Minibinder mutants against a Flavobacteriaceae lipocalin-like protein

The target is a lipocalin-like domain-containing protein from Flavobacteriaceae.

Target sequence: MKKIKMNYKMLLIIPFLGISCSSDDSNDSNISAEIFGKWKISSSKYGGNIENLDQCELLETFEFFENNKLDIKEYDQIGYNTNCTEVGSNTLLDYSVVNNVLTYTNPTGGYTGGEFTMKFYIRELSNQNLKLELFYEIDGYGQEGNVPASEIWISNWTKVN

Starting minibinder: SQLEVIKEIRSETKRPRRRVRLSPIIYYMEENGEDVFTIEDLKEFLKDYPKSAHEKLEKLEKQ

Co-folded model of the target and the binder:
Amino acid sequence: MKKIKMNYKMLLIIPFLGISCSSDDSNDSNISAEIFGKWKISSSKYGGNIENLDQCELLETFEFFENNKLDIKEYDQIGYNTNCTEVGSNTLLDYSVVNNVLTYTNPTGGYTGGEFTMKFYIRELSNQNLKLELFYEIDGYGQEGNVPASEIWISNWTKVN
Amino acid sequence: SQLEVIKEIRSETKRPRRRVRLSPIIYYMEENGEDVFTIEDLKEFLKDYPKSAHEKLEKLEKQ
């Protein structure tokens, strides 16, 4: 859609730009600089229940770049292997933040499923803490909807430098 | 049944990004019959899943 409207001839004439320089919605739609950078998962709650993240699961990271790209790295013990292996990682995903809703789409959702999209409320965001609540999904089979209460994922992340 | 095993794996998958990837497999099997995938197909779909998922597939092979 849009980016910044040109702050050309019209913007400079008005006293202080307010409306026209607001790219999408100033605080509501634009990305807080605090989200940029790498975050490591610190806790997970699924359907109201605290999850015990094992040593591999705790390696998960989200890295948000200023160019609207997101890298996700996940780790697990695959099959009968006891080592932590990177799984399900995706790089250069498109993300957006609008009205405190983080949205990203995985453009390769598997064999033929196409893309899947996840939407999260950003419940906390500061220099050190990010709290996300998954509330909406669009799967690769074309079904979409609010996440049922039993599947709501609430995750906390801490900044990694 | 293959379908019920995949549904069980999905219900036990706590990572939403991996859980949601199983939904298309389930919907496709519900629409076209569960025998549209071989056990080898299912192993490939689940190659990035934990031991517990592979154990369920092995039990299925024994039946």
């Amino acid at each position: 859609m849009k980016k910044i409207k040109m702050n050309y001839k019209m913007l400079l004439i008005i006293p202080f730009l307010g409306i026209s320089c607001s790219s999408d919605d100033s605080n509501d739609s634009n990305i807080s600089a605090e989200i940029f950078g790498k975050w490591k998962i610190s806790s997970s709650k699924y359907g109201g229940n605290i999850e015990n993240l094992d040593q591999c699961e705790l390696l998960e990271t989200f890295e948000f770049f200023e160019n609207n790209k997101l890298d996700i790295k996940e780790y697990d013990q695959i099959g009968y292997n006891t080592n932590c292996t990177e799984v399900g990682s995706n790089t250069l995903l498109d993300y957006s933040v609008v009205n405190n809703v983080l949205t990203y789409t995985n453009p390769t959702g598997g064999y033929t499923g196409g893309e899947f999209t996840m939407k999260f409320y950003i419940r906390e965001l500061s220099n050190q803490n990010l709290k996300l609540e998954l509330f909406y999904e669009i799967d690769g089979y074309g079904q979409e909807g609010n996440v049922p209460a039993s599947e709501i994922w609430i995750s906390n992340w801490t900044k990694v430098n | 049944s293959q379908l019920e095993v995949i549904k069980e794996i999905r219900s036990e998958t706590k990572r939403p990004r991996r859980r949601v990837r199983l939904s298309p497999i389930i919907y496709y099997m519900e629409e076209n019959g569960e025998d549209v995938f071989t056990i080898e197909d299912l192993k490939e779909f689940l190659k990035d899943y934990p031991k517990s998922a592979h154990e369920k597939l092995e039990k299925l092979e024994k039946q």

All structures and binding effects here are computed predictions, not measurements.

1. The first mutant combines R15H and K59E. Binder Arg15, in a loop, rests against target Glu57 and forms a salt bridge with Glu60, while Lys59 in helix 4 has no stable target contact. The pair appears highly beneficial to predicted binding and becomes the current lead. His15 hydrogen-bonds to target Glu60 and touches Glu74, and binder Arg17 gains a salt bridge to Glu60. Glu59 stays off the interface. The gain may reflect this rearrangement around the acidic residues, but neither replacement can be credited alone.

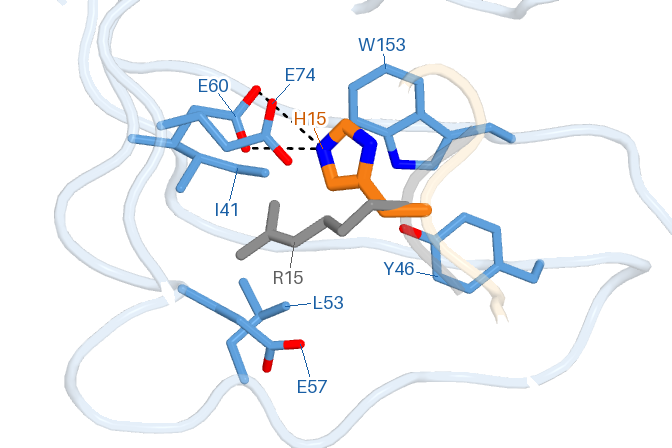
R15H near target Glu57, Glu60 and Glu74, with the old side chain in gray, the new in orange and target residues in blue. Throughout, dashed lines are the polar contacts of just the one model drawn; the discussion ignores those that don't recur across predictions.

2. Next come H15M and E31A. Binder His15 contacts target Glu60 and Glu74, and Glu31 in helix 2 hydrogen-bonds to target Tyr141. Seemingly, this mutant's predicted affinity is far lower than the current lead's. No reliable bound arrangement emerges. Both replacements remove hydrogen-bonding groups, and a nonpolar methionine is probably a poor neighbor for carboxylates.

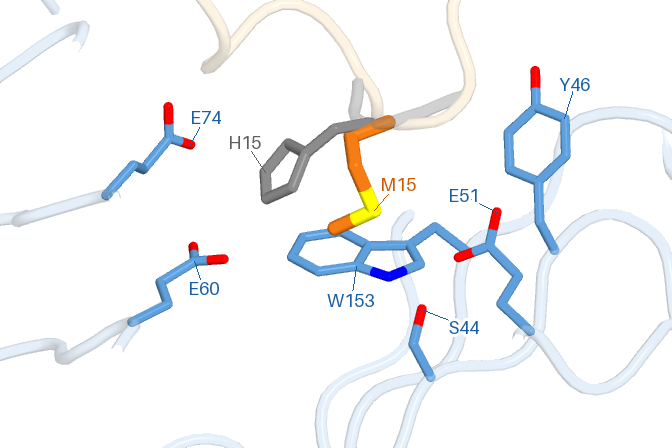
H15M near target Glu60, Glu74 and Trp153.

3. H15K is paired with R17E. Beside the binder's His15, Arg17 in helix 2 forms salt bridges with target Glu60 and Glu74, hydrogen-bonds to Tyr104, and lies against Ile72, Phe116 and Met118. The computed verdict is essentially unchanged binding, and the current lead stays. Lys15 forms a salt bridge with target Glu60 and touches Trp153. Glu17 keeps the Tyr104 and Phe116 contacts but sits near the like charge of Glu74. The lysine may offset the cost of this charge reversal.

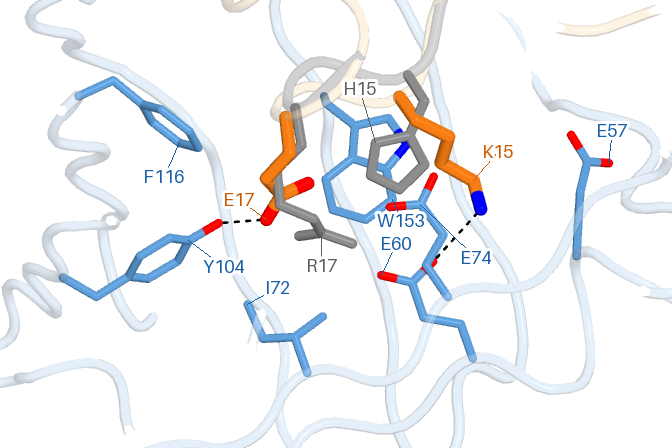
H15K and R17E among target Glu60, Glu74, Tyr104 and Phe116.

4. This mutant carries Y27K and F45K. Binder Tyr27 in helix 2 leans on target Tyr141 and Gln143, and Phe45 in helix 3 meets target Tyr111. The mutant is predicted to engage the target much less tightly than the current lead does. The binder shifts position, and although each lysine still reaches its target tyrosine, Lys27 loses Gln143. Flexible, charged chains probably cover these aromatic surfaces less well than rings do.

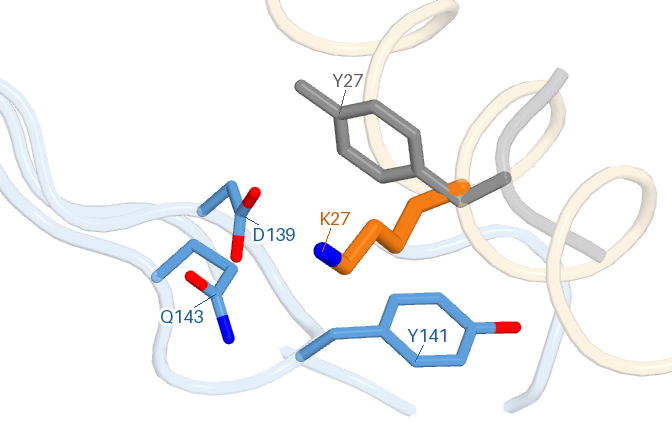
Y27K beside target Asp139, Tyr141 and Gln143.

5. The replacements are P50M and E55P. Binder Pro50, in a loop, only grazes target Asp76, Gln77 and Gly79, while Glu55 in helix 4 rests on target Tyr80. Incorporating both is expected to reduce affinity sharply. Met50 merely brushes Gly79, and Pro55 loses Tyr80. A proline lacks the backbone NH that a helix uses, so it may disturb helix 4, and losing Pro50 may loosen the preceding loop.

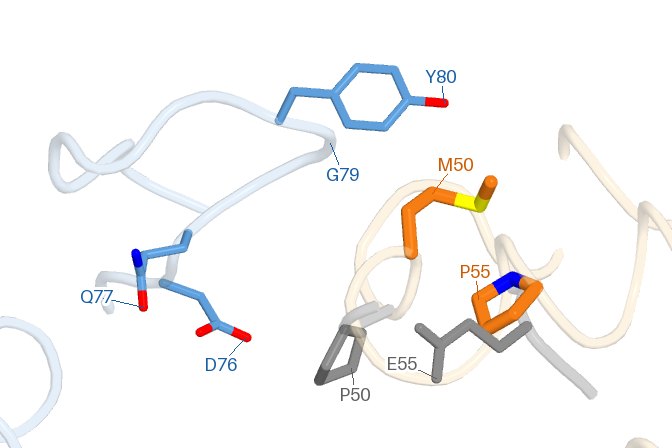
P50M and E55P near target Asp76, Gln77, Gly79 and Tyr80.

6. H15M now accompanies R21M. Binder His15 hydrogen-bonds to target Glu60, and Arg21 in helix 2 hydrogen-bonds to the backbone of target Thr108 and touches Phe116. The combination appears strongly detrimental to modelled binding. The binder cannot be placed with confidence. Methionine keeps some of arginine's greasy length but cannot donate its hydrogen bonds. H15M is shared with mutant 2, so the cost of R21M itself is unclear.

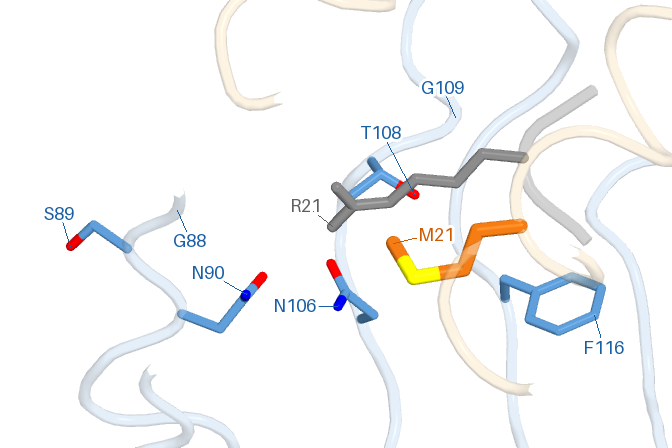
R21M near target Asn106, Thr108 and Phe116.

7. R21E comes with K47F. Binder Arg21 contacts target Thr108 and Phe116, while loop residue Lys47 scarcely reaches target Ile78. This variant's predicted affinity seems much lower than the current lead's. Glu21 touches target Gly110 in place of those partners, and Phe47 remains marginal. Binder Arg17 also loses its Glu60 salt bridge and Tyr104 hydrogen bond. A carboxylate cannot donate to a backbone carbonyl and probably suits this acidic target poorly.

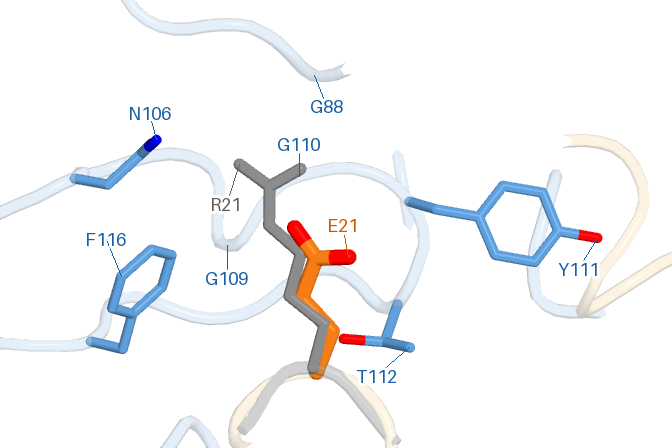
R21E near target Asn106, Gly110 and Phe116.

8. E31Y and F45M are tested together. Binder Glu31 hydrogen-bonds to target Tyr141, and Phe45 sits against target Tyr111. The predicted verdict is greatly reduced binding. Tyr31 finds no lasting partner, while Met45 still touches Tyr111. Earlier in helix 2, the binder's Ser23 and Pro24 lose target Asp139 and Gly140, respectively. The cause could be a looser hold on this edge of the site, the missing ring at position 45, or both.

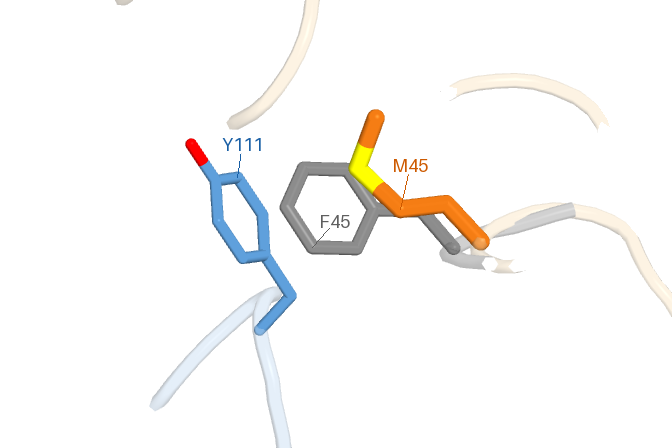
F45M beside target Tyr111.

9. This mutant has H15Y and F37I. Binder His15 lies against target Glu60 and Glu74, whereas loop residue Phe37 has no consistent target contact. In the model, the mutant engages the target far less tightly than the current lead does. Its placement is too uncertain to read contacts from. Tyrosine is bulkier than histidine and cannot carry a positive charge, which may matter among glutamates. An effect of F37I on the binder's fold is also possible.

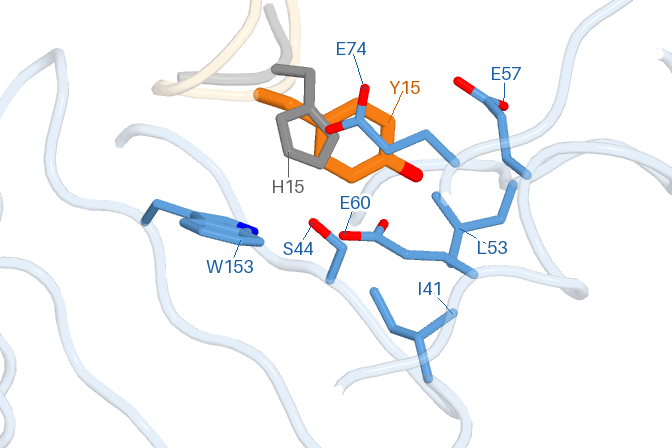
H15Y among target Glu57, Glu60, Glu74 and Trp153.

10. F45I is combined with E58D. Binder Phe45 touches target Tyr111, and Glu58 in helix 4 both hydrogen-bonds to target Tyr80 and lies along it. Incorporating the pair is predicted to lower affinity substantially. Ile45 retains Tyr111, and the shorter Asp58 keeps the hydrogen bond but loses the packing. Both smaller side chains probably cover less of their tyrosines.

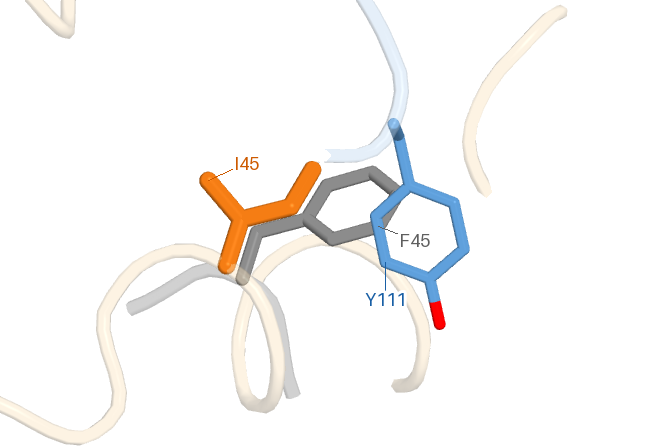
F45I beside target Tyr111.

11. F45I returns with R21Q. Binder Phe45 meets target Tyr111, and Arg21 reaches the target's Thr108 backbone and Phe116. These replacements appear very detrimental to computed binding. No dependable complex is obtained. Glutamine can donate hydrogen bonds but is shorter and uncharged, so it may be an inadequate substitute, though F45I could also account for the loss.

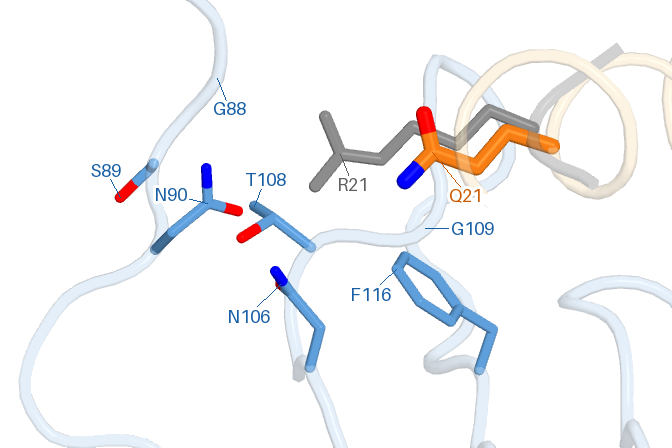
R21Q near target Asn106, Thr108 and Phe116, with the mutant laid onto the earlier design's pose.

12. Here R21Q joins F45H, again replacing the binder residues that contact target Thr108, Phe116 and Tyr111. Seemingly, predicted affinity is far below that of the current lead. The binding position is again unresolved. Restoring a ring at position 45, albeit a smaller and more polar one, does not rescue R21Q. Either change could be responsible.

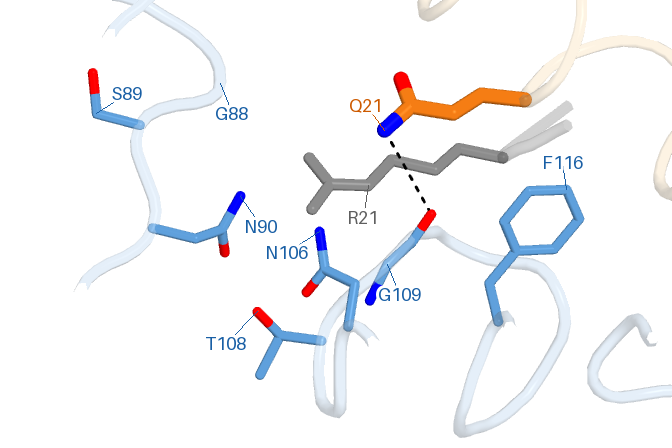
R21Q near target Asn90, Thr108 and Phe116.

13. The next pair is S23R and E58M. Binder Ser23 in helix 2 touches target Asp139, and Glu58 hydrogen-bonds to target Tyr80. The modelled verdict is much weaker binding. Arg23 touches Asp139 without forming a salt bridge. Met58 lies against Tyr80 without the hydrogen bond, and binder His54 loses that tyrosine. Taken with mutant 10, this suggests that position 58 benefits from both reach and a polar tip.

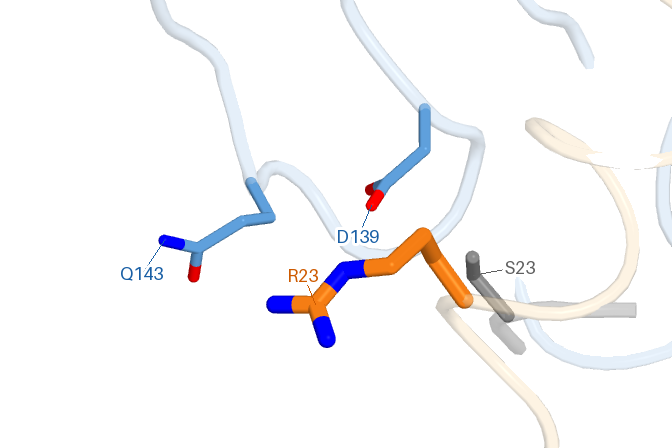
S23R near target Asp139 and Gln143.

14. P24G and Y27H both fall in helix 2. Binder Pro24 rests on target Gly140 and Tyr141, and Tyr27 on Tyr141 and Gln143. The mutant is predicted to engage the target more tightly than the current lead does, and it takes over as lead. Gly24 only skims the target, while His27 keeps both of the tyrosine's partners. Binder Arg18 gains salt bridges to target Glu74 and Asp76. Removing a proline may relax the helix, and a smaller ring may fit better, but the effects are not separated.

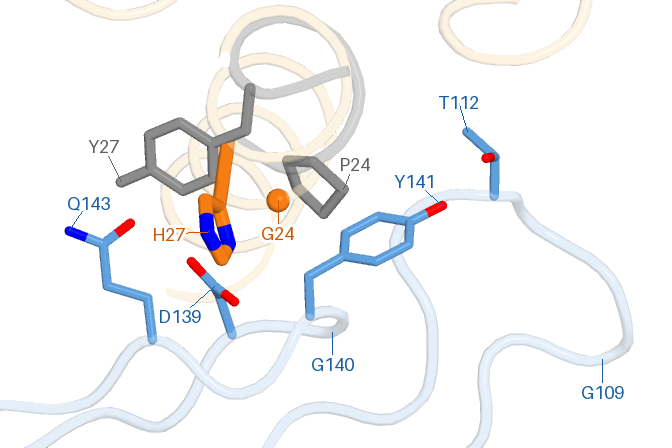
P24G and Y27H facing target Asp139, Gly140, Tyr141 and Gln143.

15. H15R and G24A follow. Binder His15 hydrogen-bonds to target Glu60 and touches Glu74, while Gly24 makes only glancing contact with target Asp139, Gly140 and Tyr141. Incorporating both is expected to boost affinity, and this mutant becomes the current lead. Arg15 forms salt bridges with target Glu57, Glu60 and Glu74, and Ala24 settles against Asp139 and Gly140. Arginine plausibly spans the acidic cluster, while alanine adds contact and favors a helix. Since this restores the starting residue at position 15, the gain in mutant 1 need not have come from histidine.

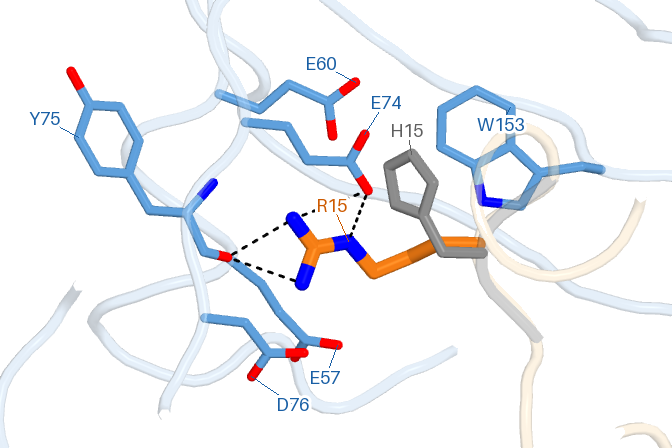
H15R among target Glu57, Glu60 and Glu74.

16. This mutant pairs R15K with F45K. Binder Arg15 bridges target Glu57, Glu60 and Glu74, and Phe45 leans on target Tyr111. The pair appears severely detrimental to predicted binding. Lys15 touches the same glutamates but keeps a salt bridge only with Glu60. Lys45 still contacts Tyr111 and adds hydrogen bonds to it. Lysine was tolerated at position 15 in mutant 3, though against a histidine-bearing lead, so both the lost salt bridges and the lost phenyl ring may contribute.

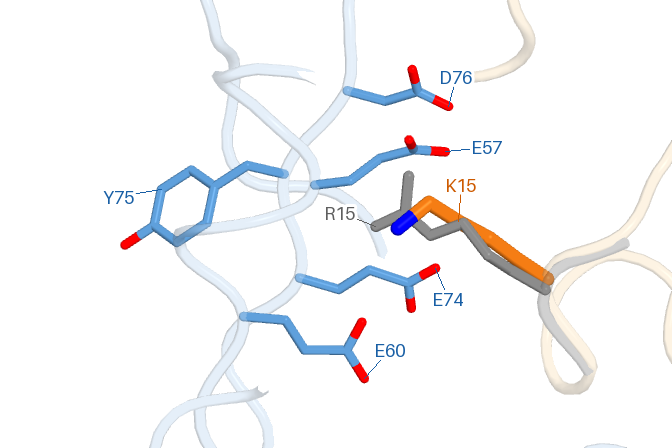
R15K among target Glu57, Glu60 and Glu74.

17. R18Y and Y28I alter helix 2. Binder Arg18 lies against target Glu74 and Val87, and Tyr28 against target Tyr141. This variant's computed affinity seems far lower than the current lead's. The binder moves on the target: Tyr18 hydrogen-bonds to target Asp76, Ile28 contacts target Tyr8 instead of Tyr141, and binder Arg15 loses its bridge to Glu57. Losing a positive charge near the acidic patch and a ring beside Tyr141 may together unseat the helix.

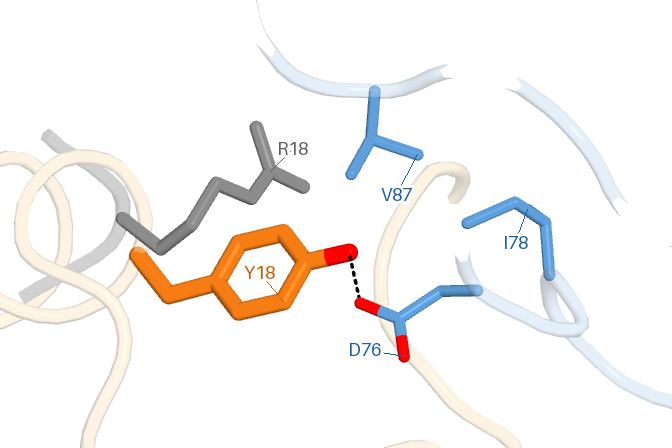
R18Y near target Asp76, Ile78 and Val87, with the old binder laid onto the new pose.

Mutant 15 is the best design overall. It differs from the start by P24A, Y27H and K59E, has a confidently modelled interface, and is predicted to bind far better.

Final sequence: SQLEVIKEIRSETKRPRRRVRLSAIIHYMEENGEDVFTIEDLKEFLKDYPKSAHEKLEELEKQ

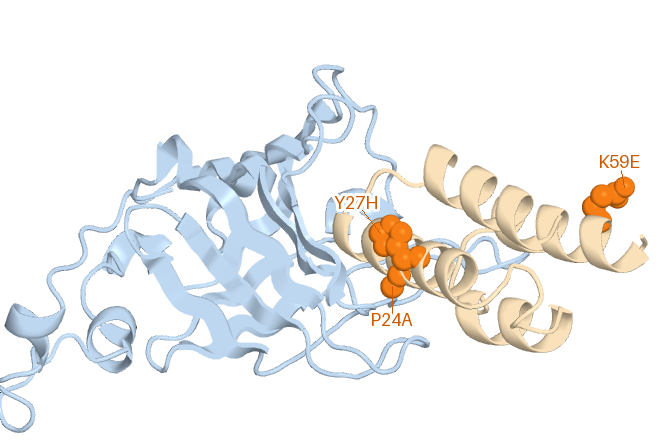
The final complex, with the target in pale blue, the binder in pale orange and side chains that differ from the start as orange spheres.

The predictions favor a basic loop and helix facing the target's glutamates. Binder Arg15 bridges target Glu57, Glu60 and Glu74, Arg17 reaches Glu74 and Tyr104, and Arg10 and Arg19 pair with Glu151. Binder Pro16 and Val20 supply nonpolar contact with target Leu134, Trp153, Phe116 and Met118, although they were never varied. Further along helix 2, the predictions favor a small alanine at 24 and a histidine at 27, which in the final design hydrogen-bonds to target Asp139 and Gln143. They also favor keeping binder Tyr28 and Glu31 against target Tyr141, Phe45 against Tyr111, and Glu55 and Glu58 against Tyr80.

The predictions disfavor methionine or tyrosine at binder position 15, loss of Arg18 or Arg21, any tested substitute for Phe45, and proline at 55. Every replacement was made as part of a pair, so these preferences for individual positions remain inferences.